Side-chain changes in an antibody Fv modelled against an archaeal PINc protein

The target was an archaeal PINc nucleotide-binding protein, or possibly one domain of it.

Target sequence: MDIVVDANILFSALIKDDHIRGLLLFIKHKIYVPEFILDEINKYKEEIIKRGNISEEEFKEVFNEILENSKINIVPKEDFESYIGKAREISPDLKDIHYFALALKLNCPICSDDKDFKRQDKVKILKTSEVDIY

Starting Fv, with heavy (HC) and light (LC) chains each numbered sequentially: VH: QVQLQHSGGGLEQPGGSLRISCAASGFTFGIYRYSWVRQAPGKGLQWVSTISDTGDSEHYADSVRGRFTVSRDTSKNMVYLQMNSLRVEDTALYYCVKERNVRDFWGQGTLVTVSS VL: DIQMTQSPATLSVSPGETVTLSCRASQSIEYKWAWYRHKAGQAPMILVSGNPFFVSGAPARFSGSGYGTEFTLTITSLQSEDFAVYYCLQSKNAPWTFGQGTKVEVK

Predicted structure:
Amino acid sequence: MDIVVDANILFSALIKDDHIRGLLLFIKHKIYVPEFILDEINKYKEEIIKRGNISEEEFKEVFNEILENSKINIVPKEDFESYIGKAREISPDLKDIHYFALALKLNCPICSDDKDFKRQDKVKILKTSEVDIY
Amino acid sequence: QVQLQHSGGGLEQPGGSLRISCAASGFTFGIYRYSWVRQAPGKGLQWVSTISDTGDSEHYADSVRGRFTVSRDTSKNMVYLQMNSLRVEDTALYYCVKERNVRDFWGQGTLVTVSS
Amino acid sequence: DIQMTQSPATLSVSPGETVTLSCRASQSIEYKWAWYRHKAGQAPMILVSGNPFFVSGAPARFSGSGYGTEFTLTITSLQSEDFAVYYCLQSKNAPWTFGQGTKVEVK
């Protein structure tokens, strides 16, 4: 089973949340994120550097290590673009339409602890506590 | 060690067909997307085709659309480019490229020659 | 399609010099640019990228800058392996397009 993770999951991993890092490493399913996540994580770079107590170079290195070690698939916008229209209809917040579009394409759940994701019934939302691990 | 090993290049006549291949090793194959980039003699680099990490999305340059098909076999760690209805302008050194938006790695290329 | 135009076409320089190569996009590509070195008989090698998550594997003498439509590659203290052809690439919109190349050759 495939799963899409939201930006807050990667944010938590970047600021050294050991529970989330363990989740990403041992999750039973293939992890997918839309390319848009790169823009979102970069938007919060200064906050991540501060809260993670790391350098800018470490920020890039840690992000790339998380992607590699957790085998995260980054999906280009053109690969799910045809689902953006439907995602706009169902996503509670317009900033999340890329995650919904990718989940619709893959016909899979989104992992998120953000309650706003559950304000629709077309895509299954799993909290971090509900995801299967090894 | 990361490797992208090319095979299948050679000489063909216009209108002919050829399949070139790229064998991957030393990394997790299934999380990368793969592109073909070519260089004709005396010319620069030209993107040809890309296949997604899931294998369900394929993209082509206009010059090859309808004639070339990119595919992958995750069980064998292979990427393929099927080239049909070959033209003289398809003559080039073809590179296989692995990418994931933050870093890429290029194979050494395989030569395809199309001439009468 | 987005056109990428490089200048100069050819540059004749001596080892140890510092050079700057230029690339211009026909419309804004924001930070979605990269520079490659292509030495004869070898695969192209990515040197630098505008991608904020890019971690360079290339020597520190290579640096790049730019946002929008104008981008540069700077090579400090040219080495023997740096006499090659250099390409810029845009990855903002498909089809992804390369510049026509800049040849850096020994004087």
């Amino acid at each position: 089973m495939d799963i899409v993770v939201d930006a807050n999951i990667l944010f938590s991993a970047l600021i050294k949340d050991d529970h989330i890092r363990g989740l990403l490493l041992f999750i039973k399913h293939k992890i997918y994120v839309p390319e848009f996540i790169l823009d979102e994580i970069n938007k919060y770079k200064e906050e991540i550097i501060k809260r993670g107590n790391i350098s800018e170079e470490e920020f890039k290195e840690v992000f790339n290590e998380i992607l590699e070690n957790s085998k995260i698939n980054i999906v280009p916008k053109e690969d799910f673009e045809s689902y953006i229209g439907k995602a706009r209809e169902i996503s509670p917040d317009l900033k999340d339409i890329h995650y919904f579009a990718l989940a619709l394409k893959l016909n899979c759940p989104i992992c998120s602890d953000d309650k706003d994701f559950k304000r629709q019934d077309k895509v299954k939302i799993l909290k971090t506590s509900e995801v299967d691990i090894y | 060690q990361v490797q992208l090993q090319h095979s299948g290049g050679g000489l063909e006549q216009p209108g002919g067909s050829l399949r070139i291949s790229c064998a991957a090793s030393g990394f997790t194959f299934g999380i990368y997307r793969y592109s073909w980039v070519r260089q004709a003699p005396g010319k620069g680099l030209q993107w040809v085709s890309t296949i997604s990490d899931t294998g369900d999305s394929e993209h082509y340059a206009d010059s090859v659309r309808g004639r070339f098909t990119v595919s992958r076999d995750t069980s064998k760690n292979m990427v393929y480019l099927q080239m049909n209805s070959l033209r003289v302008e398809d003559t080039a050194l073809y590179y296989c490229v692995k990418e994931r938006n933050v870093r890429d790695f290029w194979g050494q290329g395989t030569l395809v020659t199309v001439s009468s | 399609d987005i056109q990428m135009t490089q200048s100069p076409a050819t540059l004749s320089v001596s080892p140890g010099e510092t050079v700057t190569l230029s690339c211009r996009a026909s419309q804004s590509i924001e930070y979605k640019w990269a520079w490659y070195r292509h030495k004869a008989g070898q695969a192209p090698m990515i040197l630098v990228s505008g991608n904020p998550f890019f971690v360079s594997g290339a020597p520190a003498r290579f640096s790049g800058s730019g946002y929008g439509t104008e981008f540069t590659l700077t090579i400090t203290s040219l080495q023997s392996e740096d006499f090659a052809v250099y390409y810029c690439l845009q990855s903002k919109n498909a089809p992804w397009t390369f510049g026509q190349g800049t040849k850096v050759e020994v004087k």

All structures and binding outcomes described here were computed, and none was measured.

The first variant combined HC Asp56Glu and HC Arg100Lys. HC Asp56 had formed a salt bridge with target Lys105, while HC Arg100 had paired with target Glu68, packed against Leu67 and hydrogen-bonded to the Ile72 backbone. With both mutations made, binding was predicted to be far poorer. No reliable pose emerged, so the failure could not be traced to either mutation, and the starting Fv remained the working design.

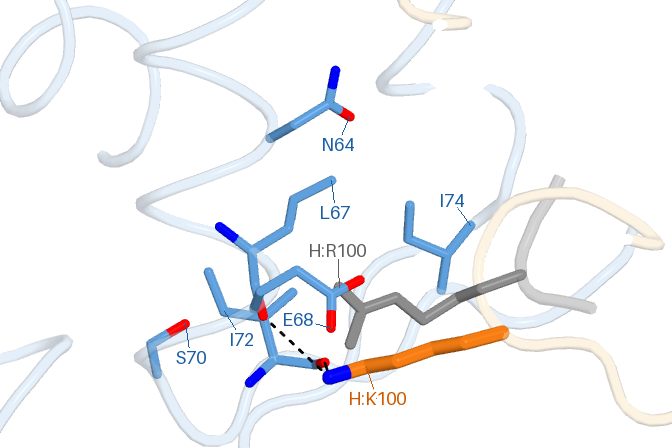
HC Arg100Lys near target Leu67, Glu68 and Ile72, with the old side chain in gray, the new one in orange and target residues in blue. The close-ups each come from a single predicted structure, whose polar contacts are dashed; the discussion ignores those that don't recur across predictions.

HC Ile31Asp and LC Asn51Phe followed. The isoleucine had rested against target Lys71, and the asparagine had made no lasting contact. Set against the working design, this variant was a much stronger predicted binder, and it took over that role. The pose shifted: LC Phe51 packed on helical target Leu38, and salt bridges formed from HC Arg33 to target Asp79 and from HC Asp53 to target Lys30. HC Asp31 only grazed Lys30 and Asn73. New hydrophobic packing and better charge pairing probably both contributed.

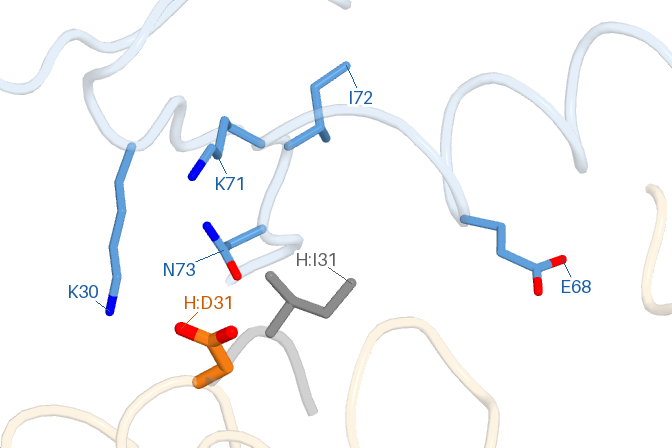
HC Ile31Asp beside target Lys30, Lys71 and Asn73.

HC Tyr32His altered a residue with no stable contact, and HC Asp53Pro replaced the partner of target Lys30. For this pair, predicted binding fell sharply. The histidine remained unengaged, the proline merely brushed target Asp79, and HC Arg33 lost its bridge to Asp79. Proline carries no charge and restricts the backbone, so it may have unsettled the neighbouring loops.

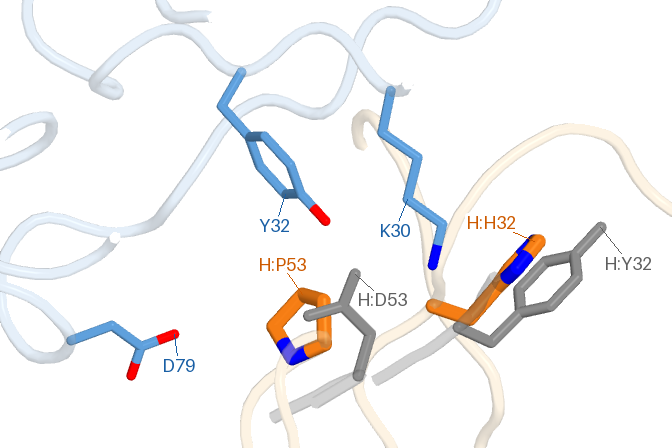
HC Asp53Pro and HC Tyr32His with target Lys30, Tyr32 and Asp79.

The next variant carried HC Thr54Ile, LC Lys32Tyr, LC Val55Leu and LC Trp96Tyr. The threonine had skimmed target Tyr32, the lysine had bridged target Glu35 and Asp39, the valine had lain against Asn64, and the tryptophan against Glu78. Once these changes were made, binding was expected to be better, and all four were carried forward. HC Ile54 packed among target Tyr32, Val75, Asp79 and Leu106, a largely hydrophobic patch suited to a branched aliphatic chain. LC Leu55 reached target Lys60, while LC Tyr32 and LC Tyr96 hydrogen-bonded to target Asp39 and Glu78, respectively. Tyrosine plausibly suited these acidic sites by providing both a packing surface and a hydrogen-bond donor.

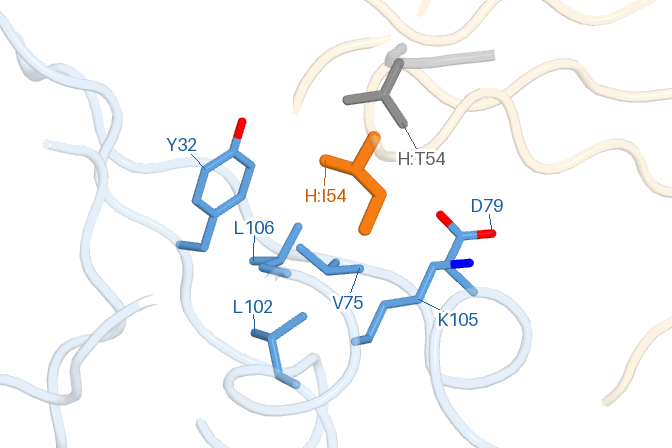
HC Thr54Ile among target Tyr32, Val75, Asp79 and Leu106.

HC Arg100Tyr and HC Asn101Phe were then joined by LC Phe54Tyr and LC Leu55Arg. Both HC residues had hydrogen-bonded to the target strand spanning Ile72 to Ile74. LC Phe54 had packed on target Leu38, Phe63 and Leu67, and LC Leu55 on Lys60 and Asn64. This variant was modelled as a far weaker binder than the working design and had no dependable pose. Phenylalanine could not have supplied the asparagine's side-chain hydrogen bonds, and the LC changes brought polarity to a hydrophobic face, but the cause remained uncertain.

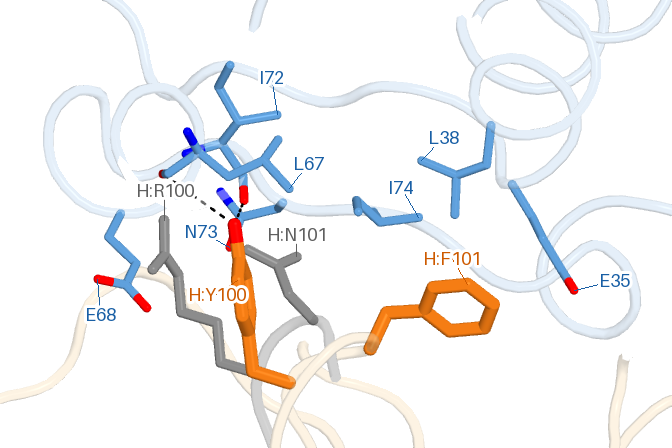
HC Asn101Phe and HC Arg100Tyr near target Leu67, Ile72, Asn73 and Ile74.

Another variant comprised HC Gly30Ser, HC Arg33Gly, LC Ser91Phe and LC Tyr96Gln. The glycine and serine had been marginal to target Lys30 and Glu35, whereas the arginine had packed on Pro76 and bridged Glu78 and Asp79, and the tyrosine had bonded to Glu78. Here, predicted binding worsened. HC Ser30 and LC Phe91 stayed marginal, and neither HC Gly33 nor LC Gln96 held a contact. Leaving the acidic pair without two of its partners was the likeliest cause.

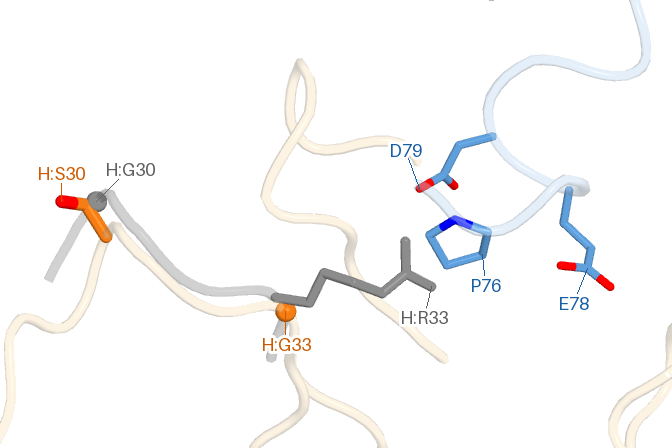
HC Arg33Gly and HC Gly30Ser with target Pro76, Glu78 and Asp79.

HC Ser52Lys replaced a hydrogen-bond partner of target Asp79, and LC Phe51Leu a ring lying across target Leu38, Asp39 and Asn42. With these substitutions, binding was likely to be much poorer. HC Lys52 bridged target Glu78 and Asp79, but HC Arg33 lost its hold on Pro76 and Asp79, and LC Leu51 packed only on Glu35. The lysine may have competed with the arginine, while the leucine covered less of the helix.

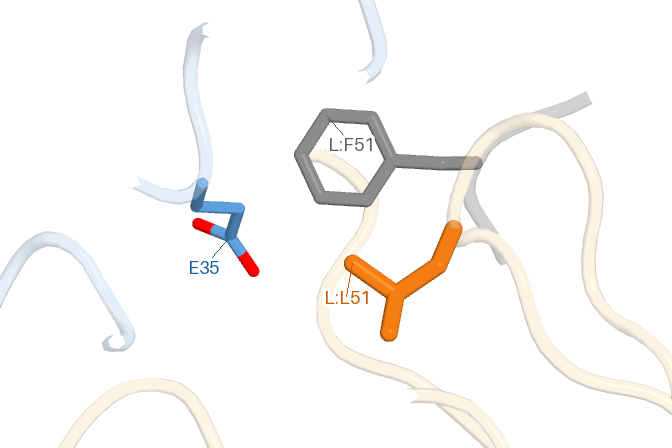
LC Phe51Leu near target Glu35, with the old binder laid onto the new pose.

LC Phe51Arg changed the same ring, together with LC Pro52Arg at a residue that had lightly touched target Asn42, Lys45 and Lys60. Relative to the working design, this variant was a much weaker predicted binder. LC Arg51 paired with target Glu35, LC Arg52 found no partner, and HC contacts with Glu78, Asp79 and Lys105 were lost. One salt bridge apparently could not compensate for the lost packing, and nearby target lysines may have repelled the added charge.

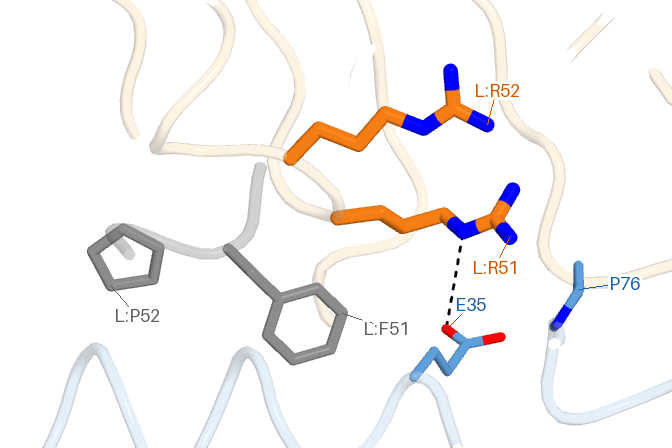
LC Phe51Arg and LC Pro52Arg with target Glu35 and Pro76, the old binder being laid onto the new pose.

HC Ser52Val, LC Phe53Ile, LC Asn93Tyr and LC Tyr96Met were tested together. The serine, asparagine and tyrosine had hydrogen-bonded to target Asp79, Lys77 and Glu78, respectively, and the phenylalanine had nestled among Leu38, Ile41, Asn42, Phe59 and Phe63. In this case, computed binding declined. HC Val52 only packed on Asp79, LC Tyr93 and LC Met96 disengaged, and LC Ile53 gained Lys60 but lost Leu38 and Asn42. The three missing hydrogen bonds and a poorer fit between the helices could each have mattered.

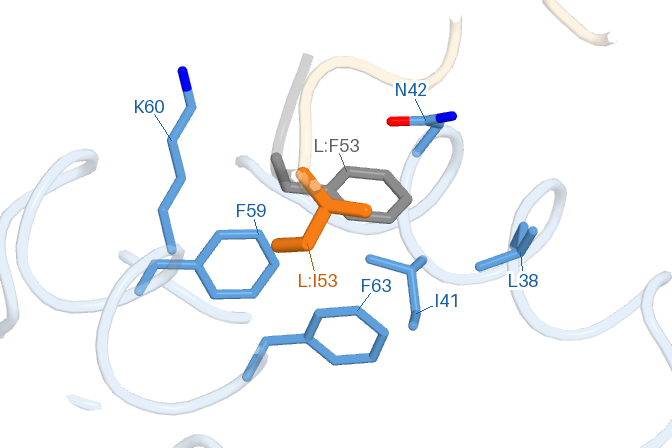
LC Phe53Ile among target Leu38, Ile41, Asn42, Phe59, Lys60 and Phe63.

HC Arg100Lys then returned, with LC Ser91Tyr, LC Lys92Tyr and LC Ala94Val. The arginine had bonded to target Ile72 and Asn73, and the serine and alanine had grazed Glu35 and Glu78. The lysine had made a backbone hydrogen bond to target Lys77 while lying close to its like charge. With this set, binding was predicted to be better, and the variant became the working design. LC Tyr92 kept the backbone bond without the repulsion, LC Val94 packed on target Glu78, and HC Arg103 gained a bond to Asn64. LC Tyr91 and HC Lys100 made only light contact. Charge relief and added packing probably outweighed the lost bonds, and arginine was evidently dispensable at HC 100 in this setting.

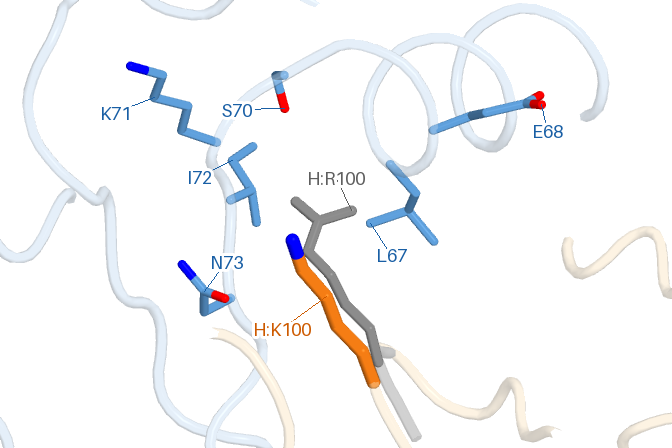
HC Arg100Lys beside target Glu68, Ile72 and Asn73.

HC Asp31His replaced a residue by then salt-bridged to target Lys30, and LC Tyr32Thr one that had packed on target Glu35 and Asp39 and bonded to the latter. This variant was expected to bind far more weakly than the working design. Both new residues made only glancing contact, presumably because histidine lacked the negative charge and threonine the reach.

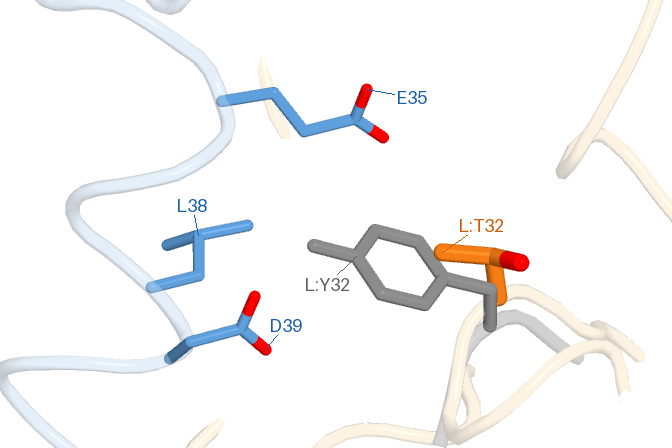
LC Tyr32Thr near target Glu35, Leu38 and Asp39.

HC Ser57Gly and LC Phe53Gly removed a hydroxyl bonded to target Lys105 and the ring seated between the target helices. For this pair, modelled binding dropped. HC Gly57 made no lasting contact, and LC Gly53 retained only the backbone bond to target Asn64. The vacated hydrophobic site and the missing Lys105 bond offered a likely explanation.

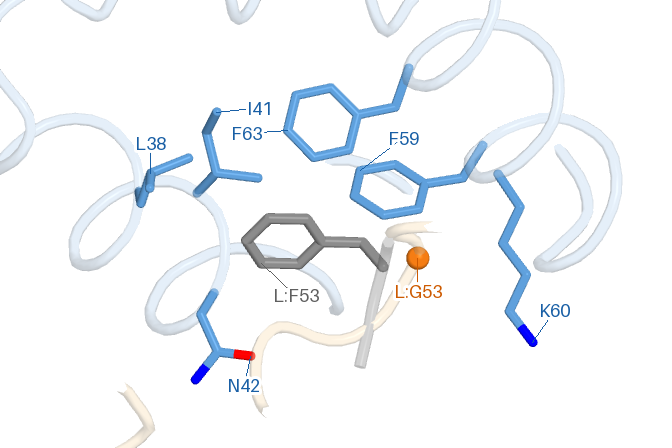
LC Phe53Gly with target Leu38, Ile41, Phe59 and Phe63.

LC Phe53Trp enlarged that ring, and LC Tyr96Phe removed the hydroxyl bonded to target Glu78. With both in place, binding was likely to be poorer. LC Trp53 kept most contacts but lost target Leu38, LC Phe96 packed on Glu78 without bonding, and HC Ser52 left Asp79. Extra bulk seemed to offer nothing, and the hydroxyl may have helped to position the acidic pair.

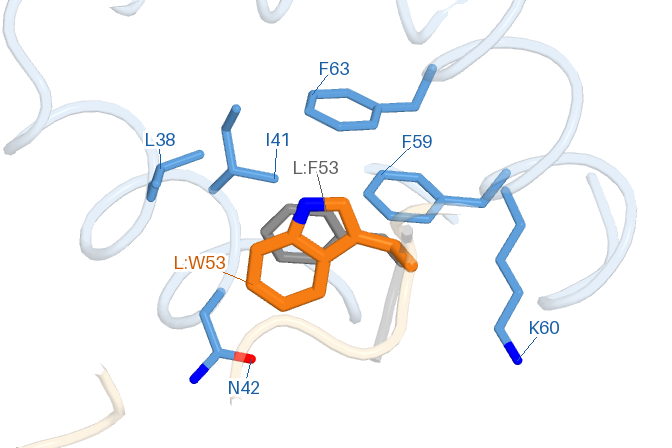
LC Phe53Trp among target Leu38, Ile41, Asn42, Phe59 and Phe63.

HC Lys100Leu was combined with LC Tyr31Ala, LC Tyr32His and LC Phe51Ile. The lysine had skimmed target Ile72 and Asn73, and the three rings had covered Glu35, Leu38, Asp39 and Asn42 between them. Compared with the working design, this variant was a far weaker predicted binder. HC Leu100 and LC Ala31 disengaged, and HC Arg33 lost target Asp79. However, LC His32 still bonded to Asp39 and LC Ile51 still packed on the helix, so the contacts only partly explained so large a fall.

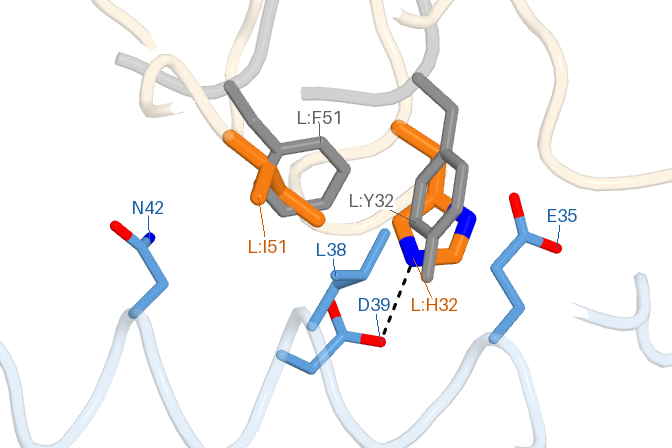
LC Phe51Ile and LC Tyr32His against target Glu35, Leu38, Asp39 and Asn42.

HC Gly30Val and HC Asp31Leu were made alongside LC Tyr31Asn and LC Tyr32Phe. The glycine had grazed target Lys30 and the aspartate had paired with it, while the tyrosines had packed on Asn42 and bonded to Asp39, respectively. Here, predicted binding weakened. HC Leu31 packed on target Lys30 and Lys71, HC Val30 and LC Asn31 made scant contact, and LC Phe32 retained only Glu35. Nonpolar contact was apparently a poor substitute for the salt bridge and hydrogen bond.

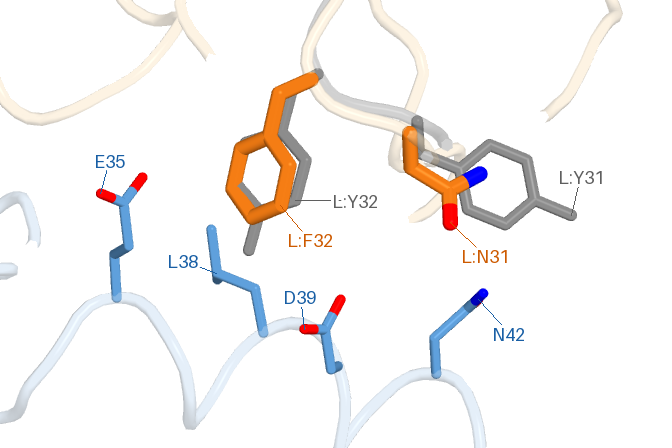
LC Tyr32Phe and LC Tyr31Asn near target Glu35, Asp39 and Asn42.

HC Arg103Leu was tested with LC Tyr31His, LC Phe53Tyr and LC Leu55Glu. The arginine had bonded to target Asn64, the tyrosine had rested on Asn42, the phenylalanine had filled the site between the helices, and the leucine had packed on Lys60 and Asn64. With these mutations, binding was expected to be far poorer. No trustworthy pose was obtained, so a penalty for burying a hydroxyl or a carboxylate remained conjecture.

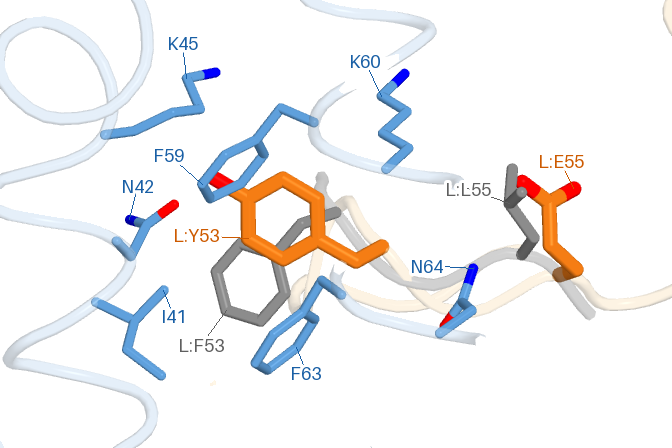
LC Phe53Tyr and LC Leu55Glu near target Ile41, Phe59, Lys60, Phe63 and Asn64.

The best design overall was the variant that introduced HC Arg100Lys, LC Ser91Tyr, LC Lys92Tyr and LC Ala94Val. It also inherited HC Ile31Asp, HC Thr54Ile, LC Lys32Tyr, LC Asn51Phe, LC Val55Leu and LC Trp96Tyr. It was predicted to bind far better than the starting Fv, with a confidently modelled interface.

Final sequence: VH: QVQLQHSGGGLEQPGGSLRISCAASGFTFGDYRYSWVRQAPGKGLQWVSTISDIGDSEHYADSVRGRFTVSRDTSKNMVYLQMNSLRVEDTALYYCVKEKNVRDFWGQGTLVTVSS VL: DIQMTQSPATLSVSPGETVTLSCRASQSIEYYWAWYRHKAGQAPMILVSGFPFFLSGAPARFSGSGYGTEFTLTITSLQSEDFAVYYCLQYYNVPYTFGQGTKVEVK

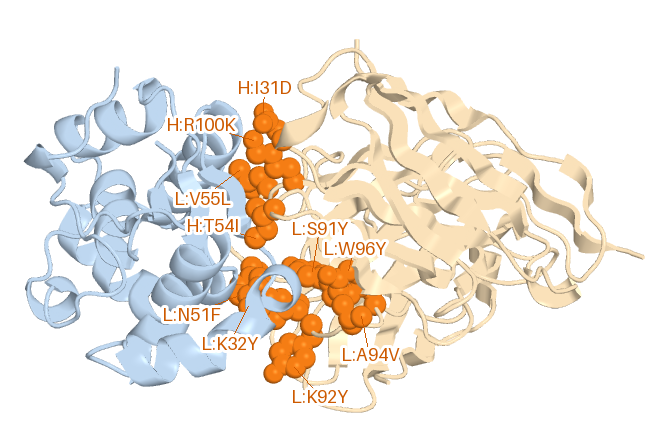
The final complex, with the target in pale blue, the binder in pale orange and side chains that differ from the start as orange spheres.

Because mutations were always tested in groups, preferences at individual positions were inferences. On the target's helical face, around Leu38, Ile41, Phe59, Phe63 and Leu67, the predictions favoured hydrophobic cover from phenylalanines at LC 51, 53 and 54, flanked by leucine at LC 55. They also favoured isoleucine at HC 54 for the patch formed by target Tyr32, Val75 and Leu106.

Elsewhere, the predictions favoured matched polar partners: HC Arg33, HC Ser52 and LC Tyr96 for target Glu78 and Asp79, LC Tyr32 for Asp39, HC Asp31 for Lys30, HC Ser57 for Lys105, and HC Asn101 for the backbone of Ile72 and Ile74. Near target Lys77, they preferred a neutral side chain at LC 92. They weighed against resizing or adding polarity to the three phenylalanines, crowding a second positive charge beside HC Arg33, placing proline at HC 53, and stripping the hydroxyls that bonded to the target's acidic residues.